Substitutions in a nanobody against a cation diffusion facilitator

The target was a cation diffusion facilitator family transporter from Rhodospirillales.

Target sequence: MRSLGVLMDRELPDSERKRVREVVLSHPEARGLHDLRTRSTGTGEHIEFHLELDPDLTLARAHDITDDIEQHLRAAFPTAEFTIHQEPAGLEDERLDHRLRR

Starting nanobody, numbered sequentially along the chain: QVQLVESGGGLVQAGDSLRLSCAASGRTSSNPRTGWFRQALGKEREFVAVILRFDDITYYTDSVKGRFTISRDNAKNTVYLQMNSLKPEDTAVYYCARADNDEPYRPARQEYYDYWGQGTQVTVSS

Computed backbone of the complex, before any changes:
Amino acid sequence: MRSLGVLMDRELPDSERKRVREVVLSHPEARGLHDLRTRSTGTGEHIEFHLELDPDLTLARAHDITDDIEQHLRAAFPTAEFTIHQEPAGLEDERLDHRLRR
Amino acid sequence: QVQLVESGGGLVQAGDSLRLSCAASGRTSSNPRTGWFRQALGKEREFVAVILRFDDITYYTDSVKGRFTISRDNAKNTVYLQMNSLKPEDTAVYYCARADNDEPYRPARQEYYDYWGQGTQVTVSS
């Protein structure tokens, strides 16, 4: 029996989840990240999260920011697949981000 | 404790290049997250660039993308900011900042940094 062939669909270690958060939240336009879900398969990773962005961005700008973040994530996790859900940032985050952007 | 010293600032003309250095001294155990910020007269301090502790991933504010490059020399415990095609609007005091923790921060935000240099003036004349 090849018990080593059992797929283990687990969350990545805390250190790897922190690495994901660092890469994402270090983008100057990223306002937040939530619902981070990670799965390790035998050959790679699946990484899914909600990316909070300034609600006043154009669709084109939001797309560019997300692509930039995904490109950096692919450099950090070259075998991973990503699902990124764009969302408008909350009110408290908006007030803080508004002061810092000015 | 860590001390940061910026160097390489000066007076240059538009289109020139400068390289800023941020040398760290004191006790350190890891390859830290290092950022550059700048403050023009009468303005708030703003993010310029960051280099992350993992994989040397870099981010830049939009106004410097393609012109500025942040890099690290771990042997010298020094981070650099190569500034090409300088413009008068780049005139500012440039500060380096360092964060040594593992928490998922927003390094584009100055409140996440534990240590700051005293700054180096960059003046770009037209």

All structures and effects on binding are a model's predictions, presumably reasonable but never measured.

The first variant carried T58→F in CDR2, and predicted affinity fell. Both residues hydrogen-bonded to target H72 through their own backbone, so the ring added no contact. Nearby, binder R53 gained a salt bridge to target E22 as binder F54 lost its packing there, but these shifts did not clearly explain the decline.

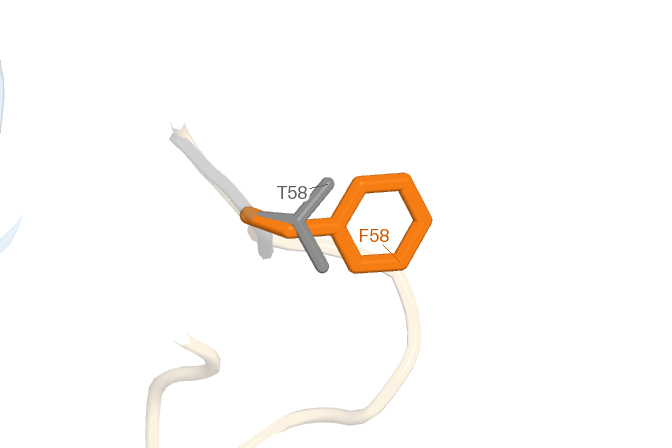
T58→F, with the old side chain gray and the new one orange; target residues, blue in close-ups, are too distant to appear here. Throughout, dashed lines are the polar contacts of just the one model drawn; a bond that most other predictions lack is treated as absent in the text.

Combining D55→G in CDR2 with R106→N in CDR3 also lowered predicted affinity. Glycine gave up the aspartate's salt bridge to target R19. The arginine had engaged target R31 and paired with D97, whereas asparagine hydrogen-bonded to the backbone of target P28. Either substitution could have been responsible.

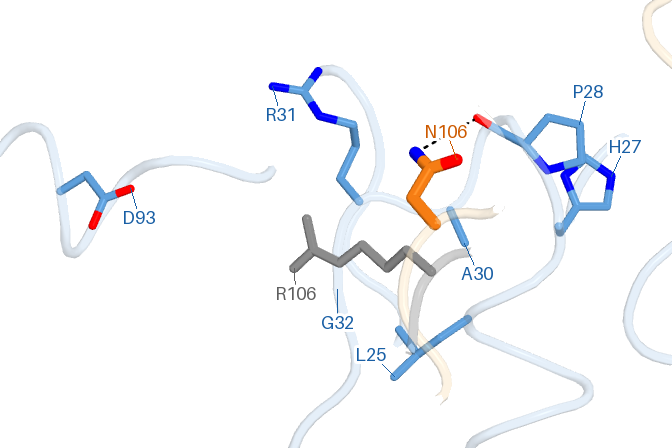
R106→N, with target residues including P28, A30 and R31.

With R53→N in CDR2 and Y105→K in CDR3, predicted affinity rose. Both positions only grazed the target before and after, 53 near E22 and 105 near L25. Binder R106 moved its hydrogen bond from the backbone of target R31 to that of A30, but the contacts offered no clear cause for the gain. Both substitutions were carried forward.

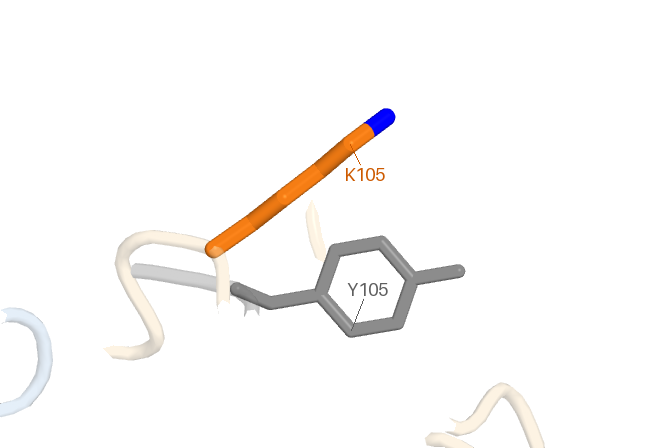
Y105→K, with no target residue near enough to be drawn.

The CDR2 substitution I57→N brought predicted affinity below that of the best design so far. Isoleucine had rested against H72 and A76 on a target helix, while asparagine reached only H72. A polar amide was probably a poorer match for this patch than a branched hydrocarbon.

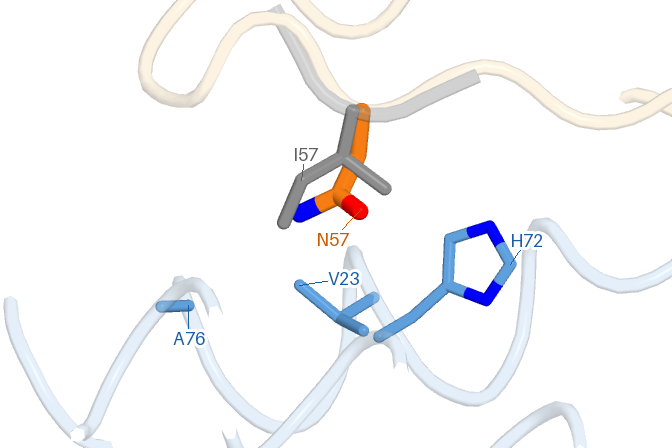
I57→N beside target V23, H72 and A76.

Predicted affinity fell sharply with Y59→D, also in CDR2. The tyrosine had hydrogen-bonded to the backbone of target V23 and lain against V23, S26, H27, P28 and H72. The variant could not be placed reliably on the target, so its contacts were unknown. A short, charged side chain may have been unable to span this site or repay the cost of shedding water.

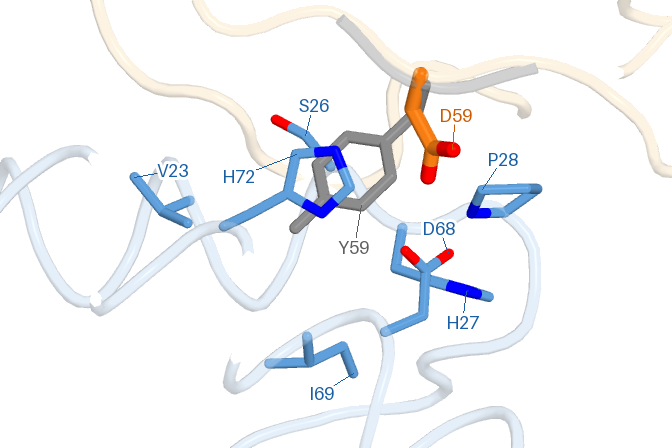
Y59→D, overlaid on the earlier design's pose, with target residues including V23, S26 and H72.

A variant pairing R33→K in CDR1 with Y59→W likewise showed a large fall in predicted affinity. Lysine preserved the salt bridge to target E22 and added packing there. Tryptophan retained the tyrosine's contacts and also reached target D68 and I69. The contacts therefore did not account for the loss, and neither substitution could be singled out. Touching more of the target did not ensure a better prediction.

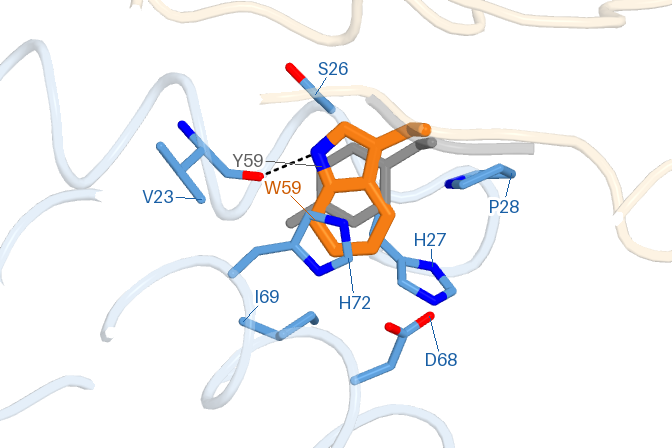
Y59→W among target residues including V23, D68, I69 and H72.

The conservative substitution R106→K reduced predicted affinity. Arginine had hydrogen-bonded to the backbone of target A30 and lain against R31 despite their like charges. Lysine instead touched target L25 and bonded to the backbone of R31. Since the charge was unchanged, the flat guanidinium group, with its several hydrogen-bond donors, probably suited this site better than an amine.

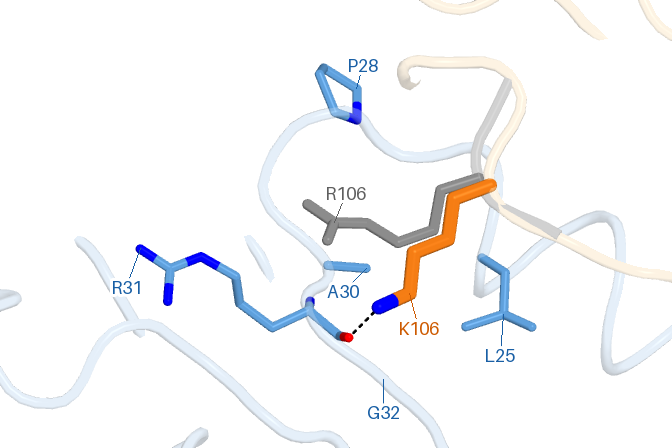
R106→K near target L25, A30 and R31.

Next came D55→L, which raised predicted affinity. The salt bridge to target R19 disappeared, while leucine kept the contact with target A76. Binder F54 now also reached A76, although binder L52 lost contact with target V23. Nonpolar packing around A76 may have been worth more than an ion pair competing with water. L55 joined N53 and K105 in the best design so far.

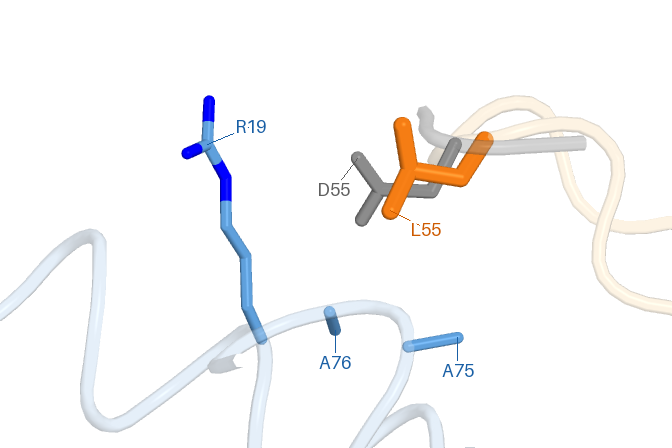
D55→L beside target R19, A75 and A76.

Introducing L52→R and F54→D together in CDR2 caused a steep fall in predicted affinity. Arginine formed a salt bridge with target E22 but lacked the leucine's contact with S26. Aspartate made no lasting contact where phenylalanine had covered target R19, V23 and A76, and binder L55 also came away from A76. Disruption of this nonpolar cluster was a plausible cause, though the two substitutions were not separated.

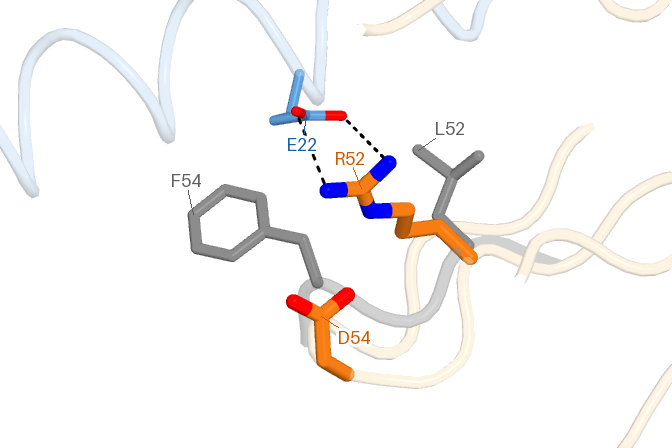
L52→R and F54→D near target E22, with the earlier binder overlaid on the new pose.

Predicted affinity also dropped with F54→Y and I57→V. Tyrosine stayed against target R19 and hydrogen-bonded to E22, but left V23 and A76. Binder L55 shifted from target A76 to R19, while valine kept the isoleucine's contact with target H72. Either substitution might have contributed, but once again a new polar interaction seemed not to compensate for lost nonpolar packing.

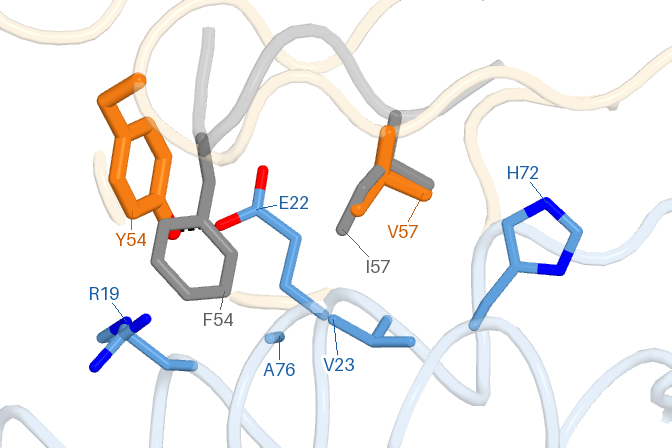
F54→Y and I57→V with target R19, E22, V23, H72 and A76.

V50→I in CDR2 left predicted affinity essentially unchanged. Both side chains only brushed target S26, so the extra carbon apparently found little to do. Valine was retained.

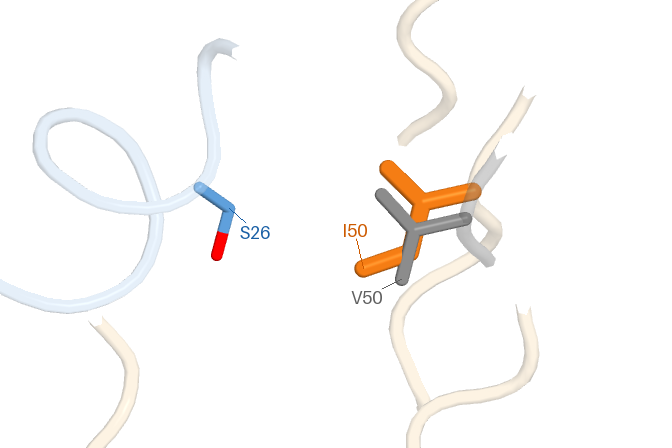
V50→I beside target S26.

When L52→F was combined with Y59→Q, predicted affinity fell a long way. Leucine had sat against target E22 and S26, and tyrosine had linked the target's V23 backbone, the S26 to P28 stretch and H72. The variant had no dependable modelled position, leaving no new contacts from which to apportion the loss.

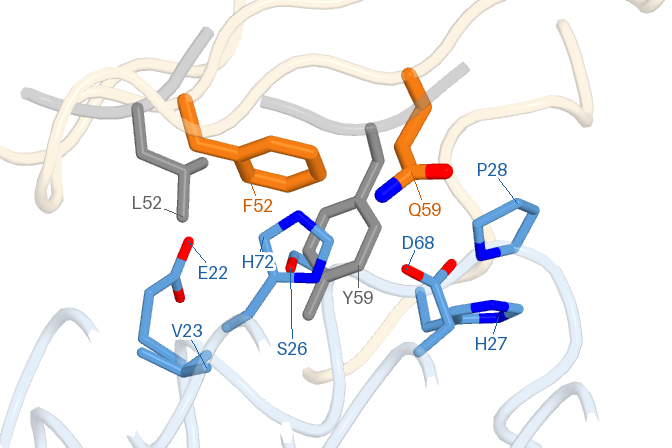
L52→F and Y59→Q with target residues including E22, S26, P28 and H72.

The single substitution Y59→S cut predicted affinity severely. Serine hydrogen-bonded to the side chain and backbone of target S26 but lost V23, H27, P28 and H72. Binder R106 gained a hydrogen bond to the backbone of target P28. Serine was probably too short to bridge from S26 to H72, and the new bonds did not appear to make up the difference.

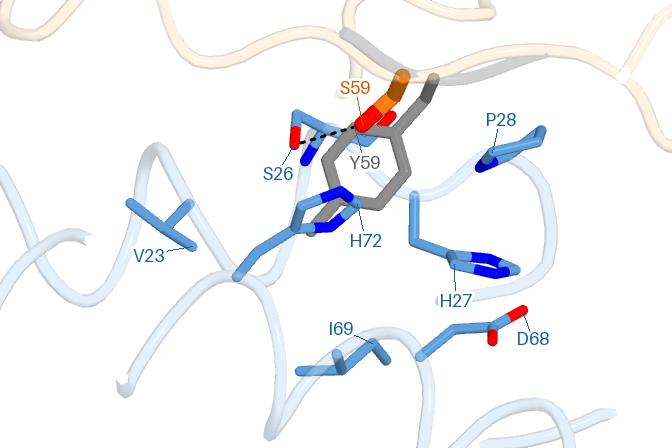
Y59→S among target residues including S26, H27, P28 and H72.

Reversing a charge with R106→D produced another large fall in predicted affinity. Aspartate lost the arginine's contacts with target A30 and R31 and merely skimmed L25 and P28. Binder R33 also lost its salt bridge to target E22, and binder A108 its contact with target P28. A carboxylate cannot donate hydrogen bonds to backbone carbonyls, which, with its short reach, may explain why it fared worse than lysine.

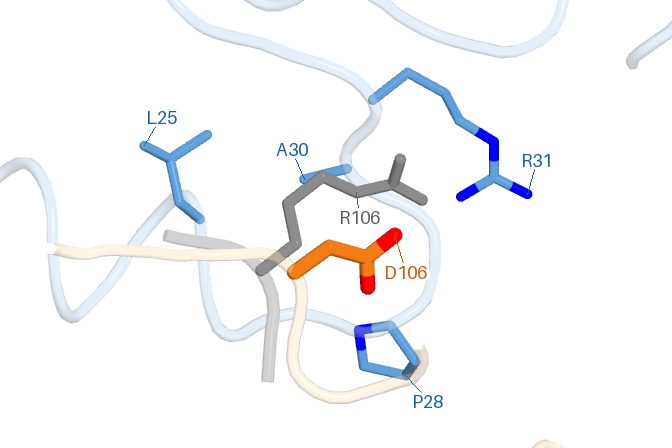
R106→D near target L25, P28, A30 and R31.

With P107→A in CDR3, predicted affinity rose. Alanine kept the contact with target S26 and added a backbone-to-backbone hydrogen bond with target L25. Proline lacks an amide hydrogen and restricts the backbone, so replacing it probably made this bond possible. The gain came despite the loss of the salt bridge between binder R33 and target E22, and A107 was carried forward.

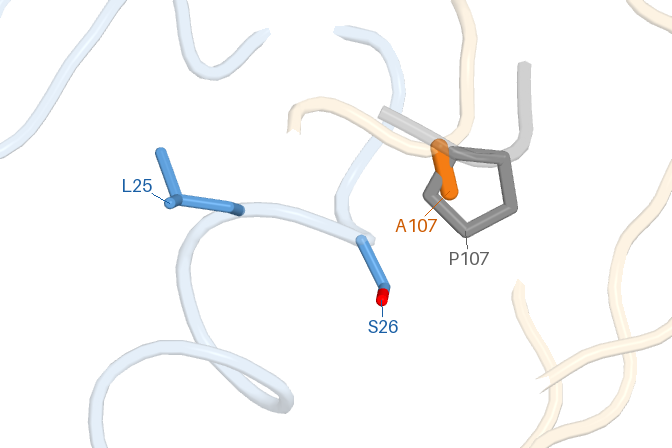
P107→A beside target L25 and S26.

Y59→Q, made alone on the best design so far, left predicted affinity about level. Glutamine hydrogen-bonded to target S26 and still touched H27 and H72, though it lost P28 and the bond to V23. Binder I57 also lost contact with target H72. Glutamine seemed long enough to span the site, unlike serine. This cast suspicion on L52→F in the earlier pair, although that variant lacked A107. Tyrosine was retained.

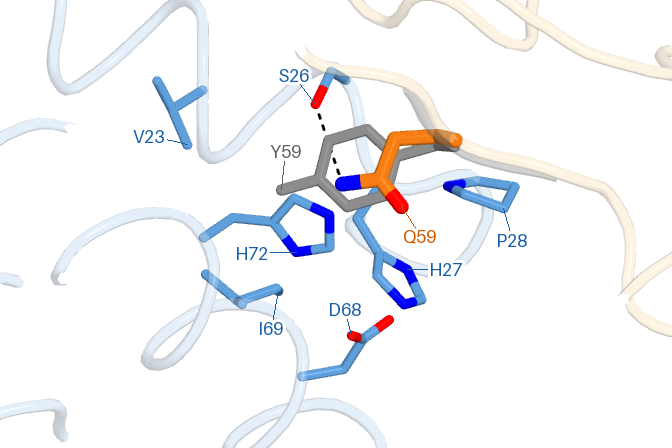
Y59→Q among target residues including S26, H27 and H72.

The best design overall carried R53→N, D55→L, Y105→K and P107→A, and its predicted affinity was far above that of the starting nanobody, with a confidently modelled interface.

Final sequence: QVQLVESGGGLVQAGDSLRLSCAASGRTSSNPRTGWFRQALGKEREFVAVILNFLDITYYTDSVKGRFTISRDNAKNTVYLQMNSLKPEDTAVYYCARADNDEPKRAARQEYYDYWGQGTQVTVSS

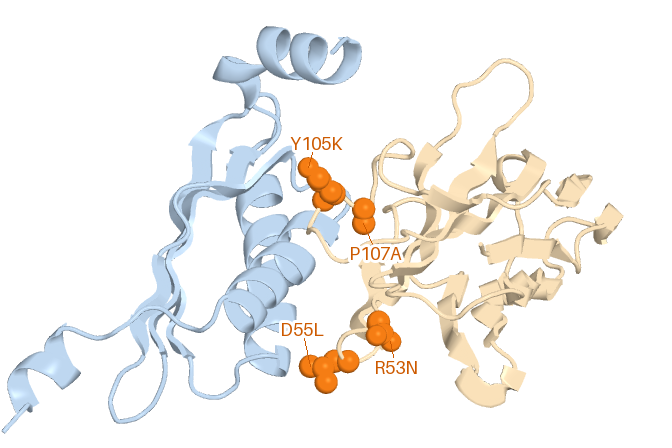
The final complex, with the target pale blue, the binder pale orange and the side chains that differ from the start as orange spheres.

Against this target, the predictions favored a largely nonpolar CDR2 face: binder L52 against target E22 and S26, F54 against target R19, V23 and A76, L55 against target A76, and I57 against target H72. At binder position 59 they favored an uncharged side chain able to hydrogen-bond and reach from target S26 to H72, with tyrosine or glutamine serving. In CDR3 they preferred arginine at 106, beside target A30 and R31, and alanine at 107, whose backbone bonded to target L25. Around this core, binder F47 and A108 touched target P28, and binder D62, K65 and D102 paired with target R61, D68 and K18 respectively, although these positions were never varied.

The predictions argued against short polar residues at binder position 59, asparagine at 57, lysine or especially aspartate at 106, and proline at 107. They also disfavored paired substitutions that gained a polar contact with target E22 while giving up the packing on target V23 and A76.